Antibody recognition of an acylphosphatase surface

This site on an Actinomycetes acylphosphatase poses a mixed chemical problem. Arginines, charged at the tip but largely nonpolar along the stem, share a helix with an exposed phenylalanine, and backbone groups lie open in a neighbouring loop. The binder that must cover all of these is an antibody Fv.

Target sequence: MRAAEATITGRVQGVGYRFAAVRRARELGLRGWVRNARDGTVRALIIGDDSAVAQMLDWCSSGPPAALVANVHAVERHPSDYADVTDFDLLP

Starting design: VH: QVQLQQWGAGLLKPSETLSLTCAVYGGSFTRDFWSWIRQPPGKGLEWIGEIDHSGDSNYNPSLKSRVTMSVDTSKNQFSLKVSSVTAADTAVYFCARLRYTYYYLDVWGKGTTVTVSS VL: QSVLTQPPSASGTPGQRVSISCSGSSSNIGSQSVWWYQQLPGTAPKLLIFNNNKRPSGVPDRFSGSKSGTSASLAISGLRSEDEADYYCAADDFSLNATVFGTGTKVTVL

Modelled complex:
Amino acid sequence: MRAAEATITGRVQGVGYRFAAVRRARELGLRGWVRNARDGTVRALIIGDDSAVAQMLDWCSSGPPAALVANVHAVERHPSDYADVTDFDLLP
Amino acid sequence: QVQLQQWGAGLLKPSETLSLTCAVYGGSFTRDFWSWIRQPPGKGLEWIGEIDHSGDSNYNPSLKSRVTMSVDTSKNQFSLKVSSVTAADTAVYFCARLRYTYYYLDVWGKGTTVTVSS
Amino acid sequence: QSVLTQPPSASGTPGQRVSISCSGSSSNIGSQSVWWYQQLPGTAPKLLIFNNNKRPSGVPDRFSGSKSGTSASLAISGLRSEDEADYYCAADDFSLNATVFGTGTKVTVL
Repeated sequence: MRAAEATITGRVQGVGYRFAAVRRARELGLRGWVRNARDGTVRALIIGDDSAVAQMLDWCSSGPPAALVANVHAVERHPSDYADVTDFDLLP
Repeated sequence: QVQLQQWGAGLLKPSETLSLTCAVYGGSFTRDFWSWIRQPPGKGLEWIGEIDHSGDSNYNPSLKSRVTMSVDTSKNQFSLKVSSVTAADTAVYFCARLRYTYYYLDVWGKGTTVTVSS
Repeated sequence: QSVLTQPPSASGTPGQRVSISCSGSSSNIGSQSVWWYQQLPGTAPKLLIFNNNKRPSGVPDRFSGSKSGTSASLAISGLRSEDEADYYCAADDFSLNATVFGTGTKVTVL
């Protein structure tokens, strides 16, 4: 069990990134959320099996076809801090 | 409770641009997400795309090159444009709400019939 | 072509149970929630089932949904004449990054 908080930089807002991320995360059986930040980045909390989290972070470096991802910066979190996060949410 | 009211031109010539608008009454325009779906005469439902209040959008890959969705958040409205229409674009077009929880289409507009003449 | 496949028709007499299958793949039903819609003639679709087996308020409990593997099913128990309609399954598809709908099933009450 692993939790990571990712900051995705590049041309990543306005390109359907969050919609695609939710679909991929649910396919991998992950919990968390994805949102747009005011600094132009996409932020995500990703919680699940170590291999599933790794696959999601790898997907984040590509994103949907319209995205131009420059960098994915992940910070490790404690999964126990997010027991109330039960699904993978698309945040506005 | 949320209600959707939609409008736009229903008769087009080939090569014209289809333009439809949907107004959202009630609920939260900024929390939920917004979609267009179409149904050709006697056929099934085809999803066109989805958009949020900030204009972030995602389209059906088969239509992506011709489709643009937009929002006017000050009016709680979202719109669809389909360029270079042909007879294949003749359909009833529905706007719908995509719920932020469970992510499903729960409230639909009444539909706008669009006919592209030959 | 169509991503989710349904039988084109189903029929029953009043009081019978009718089931409608929806066949998909690992990129949709296998990993994503399934929804069902009822469409009466000349009207917009109405949500019948969401999140595989949940009913929204106002939908009778004689409508039920289930999913197994890459397939889903809608069951109508106690069939009534007002159930004569078209029925569509739907799900997200992560490969297409899209919502996909089933081919539709016309239910006839005999």

All structures and binding verdicts here come from computation, not from experiment. Residues are numbered sequentially along each chain. Each step mutates the current lead, which at first is the starting design.

Step 1. Heavy-chain D52→E / light-chain Q32→R is expected to be a much weaker binder. In the lead, D52 forms a salt bridge with target R18, and Q32 hydrogen-bonds to the backbone of target R23. The variant has no reliable pose. A longer acid may misalign, or a new cation may repel the target's arginines.

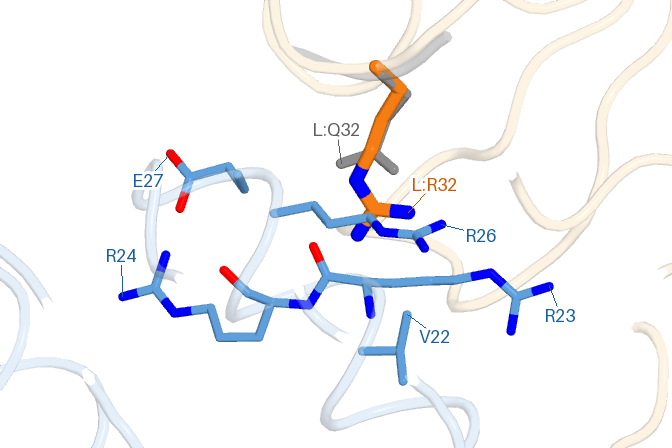
Light-chain Q32→R overlaid on the lead's pose, with the old side chain gray, the new one orange and target residues, including R23, R24 and R26, blue. Here and below, any dashes link polar atoms that lie close in one sampled model; the discussion ignores those that don't recur across predictions.

Step 2. Heavy-chain D52→N / Y103→L is far inferior by the score. It neutralizes a partner of target R18 and replaces the ring resting against target F19 and L90. The model cannot place this variant with confidence, and the two effects cannot be separated.

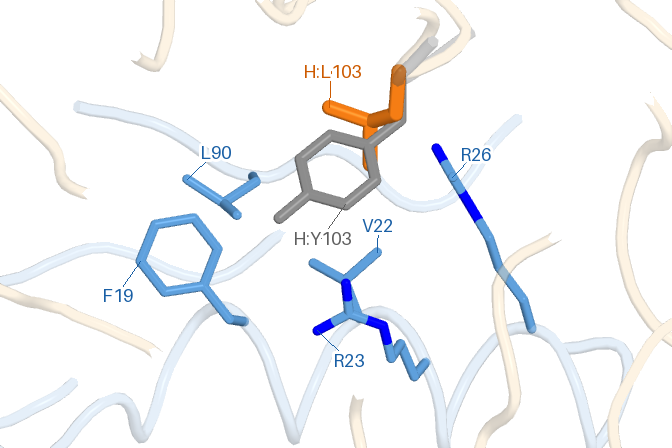
Heavy-chain Y103→L on the lead's pose, near target F19, R26 and L90.

Step 3. By the model, heavy-chain Y103→E / light-chain D92→F is much less likely to bind. An acid replaces the ring beside target F19 and L90, while a ring replaces an acid paired with target R23. Both look like chemical mismatches, though no dependable structure emerges.

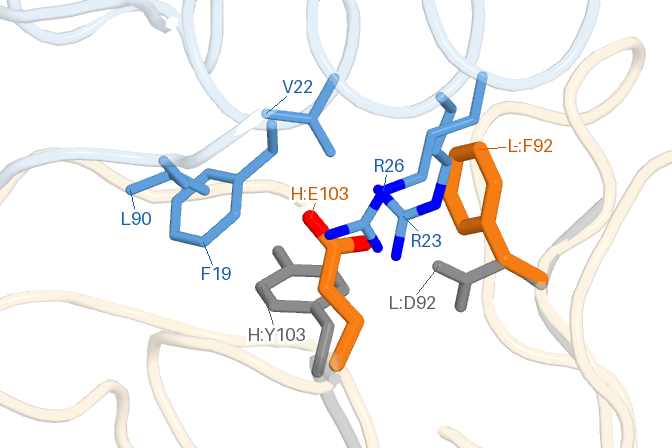
Heavy-chain Y103→E / light-chain D92→F on the lead's pose, with target F19, R23 and L90.

Step 4. Light-chain N97→K is predicted to be very harmful. The asparagine touches target A20 and hydrogen-bonds to target R23. Lysine's placement is uncertain, but a long cation probably suits neither the space nor the adjacent arginine.

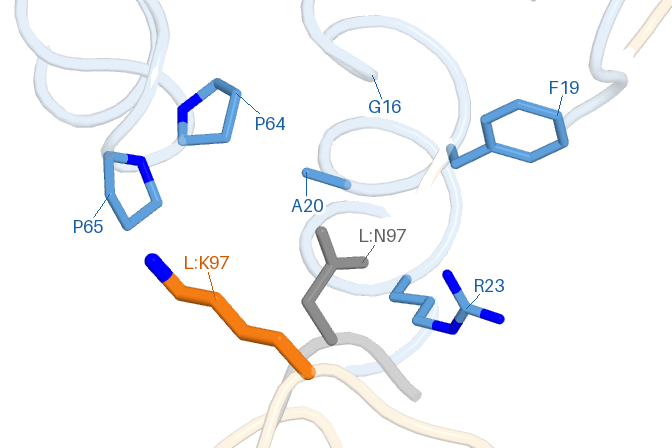
Light-chain N97→K superimposed on the lead, beside target A20 and R23.

Step 5. Heavy-chain D56→N / light-chain F94→W is expected to give a far weaker binder. D56 lies against target G14, hydrogen-bonds to the backbone of target V15 and G16, and pairs with target R18. F94 rests on target R23 and E27. Either lost charge or added bulk could be responsible, and the pose is unresolved.

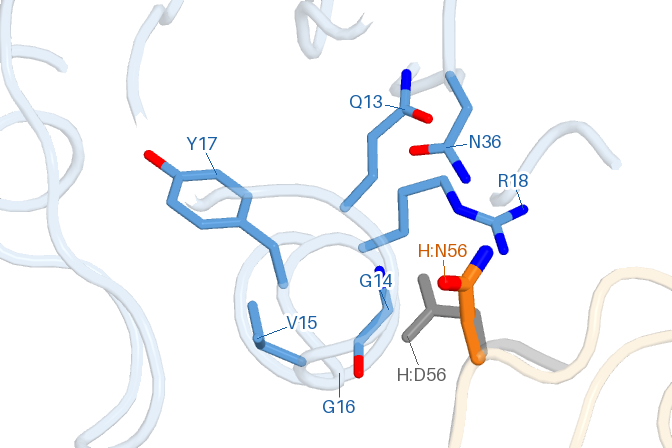
Heavy-chain D56→N on the lead's pose, with target G14, V15, G16 and R18.

Step 6. Light-chain N97→I is predicted to be harmless, with no real gain, so the lead stays. Isoleucine keeps the contact with target A20 but gives up the hydrogen bond to target R23. That bond appears dispensable, perhaps because nonpolar packing compensates.

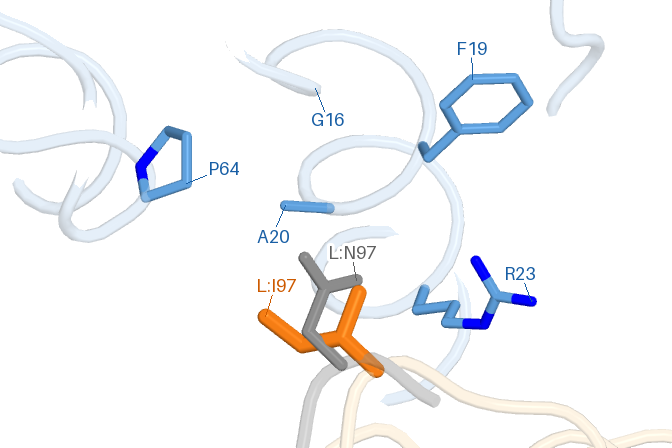
Light-chain N97→I beside target A20 and R23.

Step 7. Light-chain S31→V / N97→P is markedly inferior by the score. The original residues touch target E27, A20 and R23, whereas their replacements cannot be reliably located. Proline may distort its loop, but valine beside the target's glutamate could also contribute.

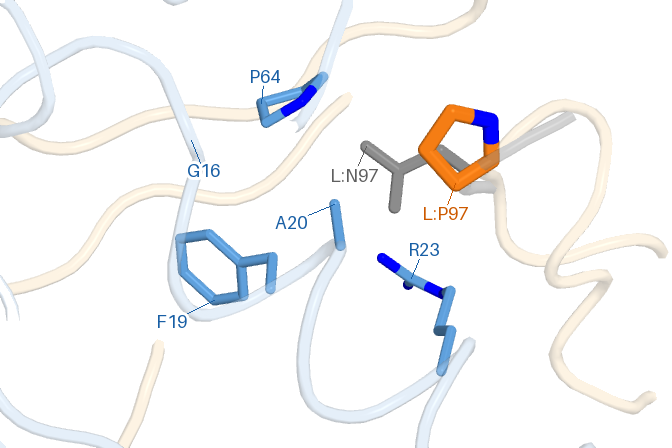
Light-chain N97→P overlaid on the lead, near target F19, A20 and R23.

Step 8. With heavy-chain D52→N / light-chain F94→R, the model finds binding much less likely. One mutation removes the charge facing target R18, and the other puts a cation where a ring meets target R23 and E27. No trustworthy pose results, but both plausibly worsen the charge match.

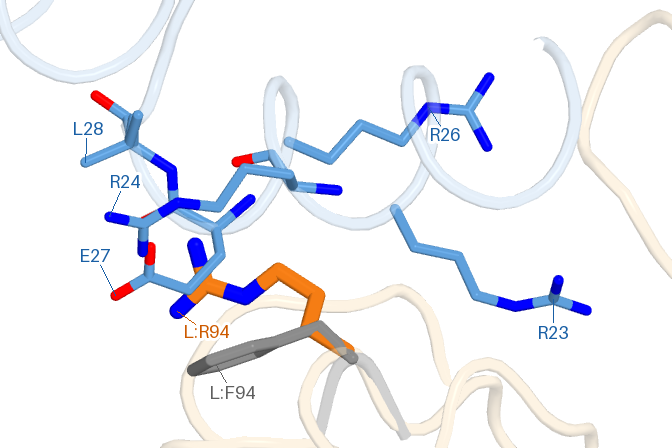
Light-chain F94→R on the lead's pose, among target R23, R24 and E27.

Step 9. Heavy-chain H53→R / Y103→D is predicted to be harmful. H53 only grazes target P92, while Y103 lies against target F19 and L90. The new contacts are uncertain. Burying aspartate beside nonpolar groups may be costly, as may adding positive charge.

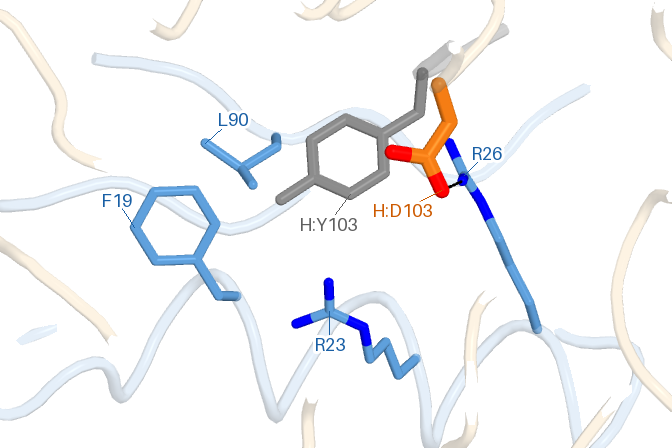
Heavy-chain Y103→D with target F19, R23, R26 and L90.

Step 10. Heavy-chain D56→F yields what is expected to be a much weaker binder. Phenylalanine can reproduce neither the salt bridge to target R18 nor the hydrogen bonds to the backbone of target V15 and G16. Although its pose is unsettled, this single mutation suggests that the pocket favors a small polar group.

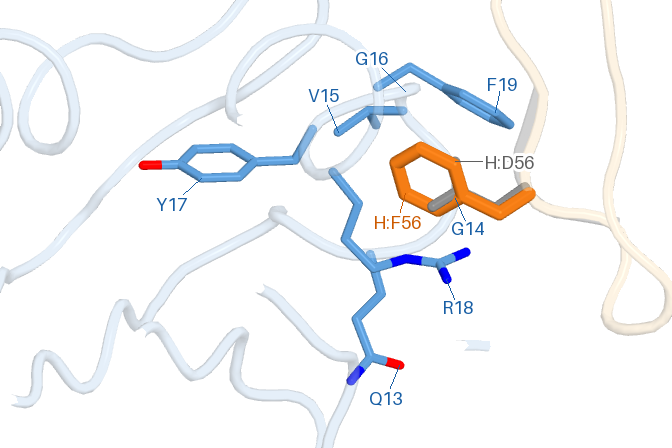
Heavy-chain D56→F superimposed on the lead, beside target V15, G16 and R18.

Step 11. By the score, heavy-chain D52→Y / light-chain F94→R is greatly inferior. As in step 8, the salt bridge from position 52 to target R18 and the ring on target R23 and E27 are removed together. No convincing complex forms, and neither mutation can be singled out.

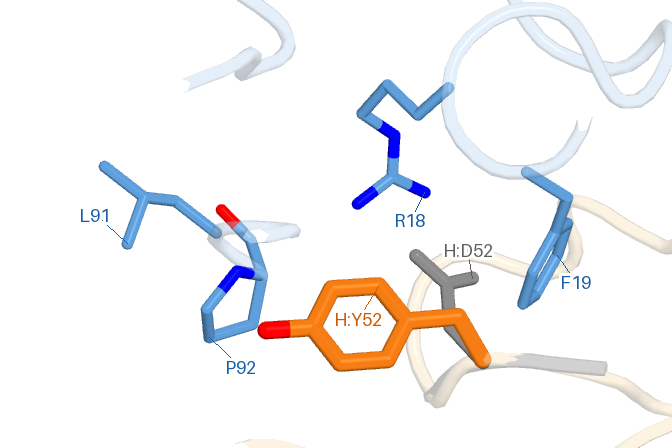
Heavy-chain D52→Y on the lead's pose, near target R18, F19 and P92.

Step 12. Heavy-chain Y103→V is predicted to be helpful, and the variant becomes the current lead. Valine gives up tyrosine's contacts with target F19 and L90 and meets target R26 instead. A compact, branched side chain may fit more easily, but the contacts alone do not explain the gain.

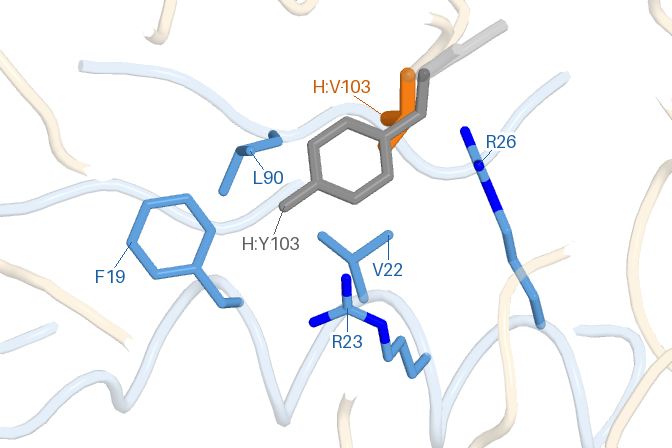
Heavy-chain Y103→V with target F19, R26 and L90.

Step 13. Light-chain N97→G makes the design far less likely to bind, by the model. Glycine has no side chain to offer target A20 or R23, and the binding geometry becomes uncertain. Since isoleucine is tolerated, lost packing or a looser loop is a likelier cause than the missing hydrogen bond alone.

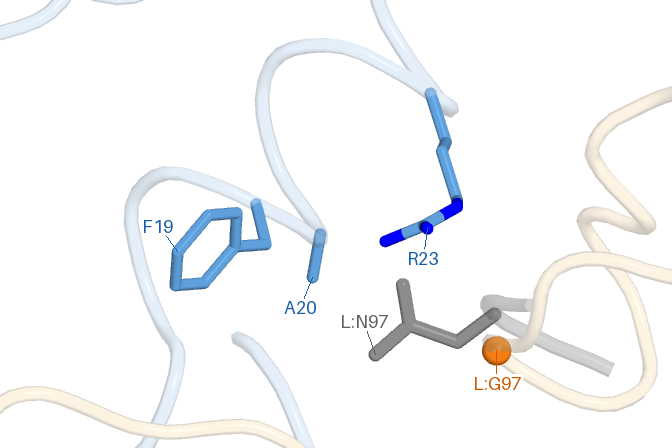
Light-chain N97→G beside target F19, A20 and R23.

Step 14. Light-chain F94→W / N97→I is far superior by the score, and both mutations join heavy-chain V103 in the current lead. Tryptophan retains target R23 and E27 and also reaches target R24, while isoleucine holds target A20 without the hydrogen bond to R23. Elsewhere, heavy-chain F33 gains target P92, heavy-chain Y100 gains target L90, and the backbone of light-chain A98 hydrogen-bonds to target R23. Heavy-chain V103 loses its contact with target R26. The broader ring plausibly covers the arginine stems better. Isoleucine alone is neutral in step 6, which points toward tryptophan, but the background differs and the two may cooperate.

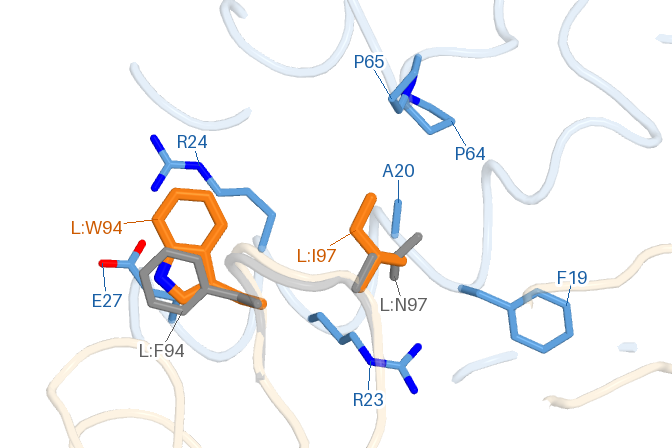
Light-chain F94→W / N97→I with target A20, R23, R24 and E27.

Step 15. Heavy-chain R31→F is expected to be a weaker binder. Both side chains merely brush target P92, so the ring adds little packing. The backbone hydrogen bond from light-chain A98 to target R23 disappears, a distant effect that the local contacts leave unexplained.

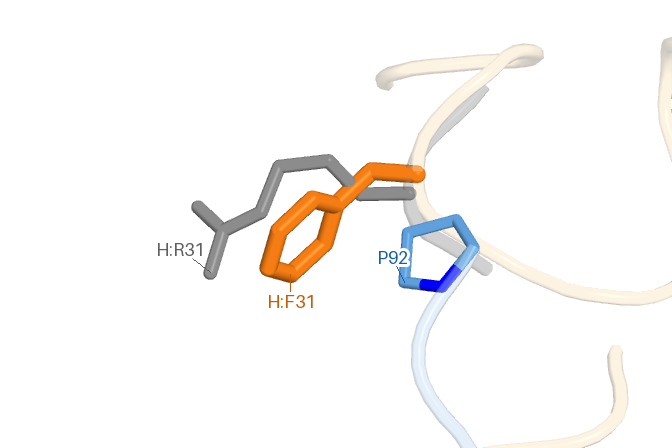
Heavy-chain R31→F near target P92.

Step 16. Heavy-chain S54→K / light-chain S31→M is predicted to be strongly harmful. S54 just reaches target R18, and S31 sits against target E27. Lysine may be repelled or methionine may be too bulky, but no firm pose distinguishes these possibilities.

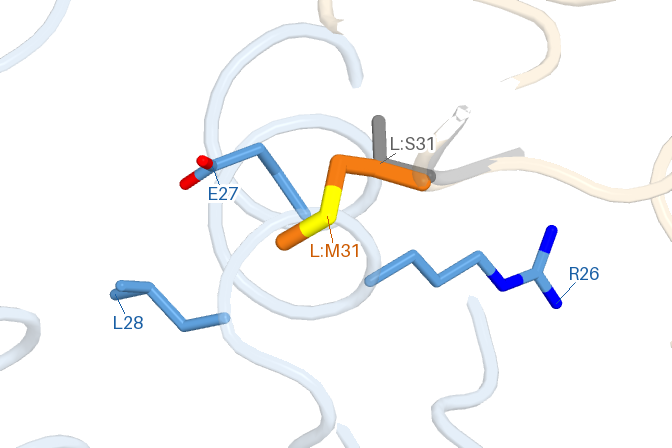
Light-chain S31→M overlaid on the lead, near target R26, E27 and L28.

Step 17. Light-chain A98→E is much less likely to bind, by the model. Its backbone hydrogen bond to target R23 fades to a glancing contact. Heavy-chain Y100 loses target L90, although the backbone of heavy-chain Y102 gains a hydrogen bond to target R26. The larger side chain probably shifts the interface, and no salt bridge forms despite the nearby arginine.

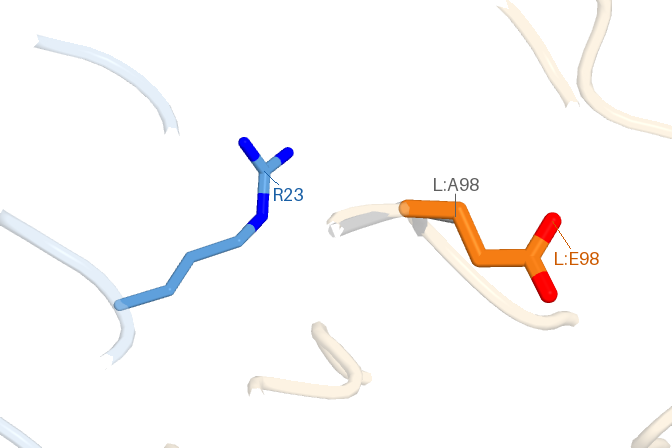
Light-chain A98→E beside target R23.

The best design is that of step 14, carrying heavy-chain Y103→V and light-chain F94→W / N97→I. Its interface is confidently modelled, and it is expected to be a much stronger binder than the start.

Final design: VH: QVQLQQWGAGLLKPSETLSLTCAVYGGSFTRDFWSWIRQPPGKGLEWIGEIDHSGDSNYNPSLKSRVTMSVDTSKNQFSLKVSSVTAADTAVYFCARLRYTYVYLDVWGKGTTVTVSS VL: QSVLTQPPSASGTPGQRVSISCSGSSSNIGSQSVWWYQQLPGTAPKLLIFNNNKRPSGVPDRFSGSKSGTSASLAISGLRSEDEADYYCAADDWSLIATVFGTGTKVTVL

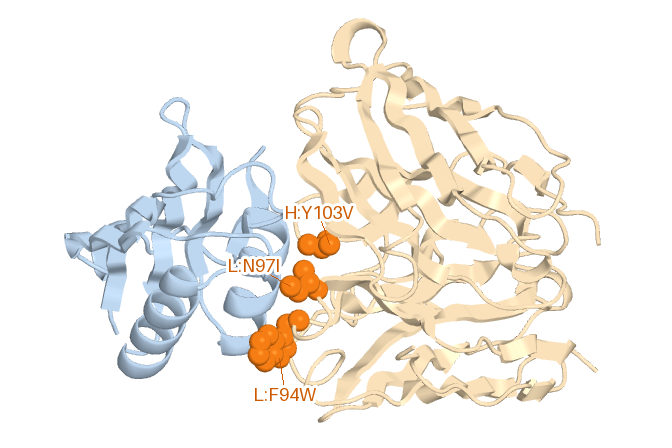
The whole final complex, with the target pale blue, the binder pale orange and side chains that differ from the start as orange spheres.

The predictions favor well-placed acids facing the target's arginines: heavy-chain D52 and D56 for R18, and heavy-chain E50 and light-chain D92 for R23. Of these, only D56, which also engages the target's loop backbone, is tested alone. Heavy-chain F33 and Y100 supply aromatic cover for the nonpolar patch of target F19, L90 and P92.

Around these contacts, the model prefers a broad aromatic at light-chain 94, together with a medium-sized uncharged residue at light-chain 97. It also favors valine over tyrosine at heavy-chain 103 and alanine over glutamate at light-chain 98. The changes it suggests avoiding are removal of the paired acids, new cations near the target's arginines, and glycine or possibly proline at light-chain 97.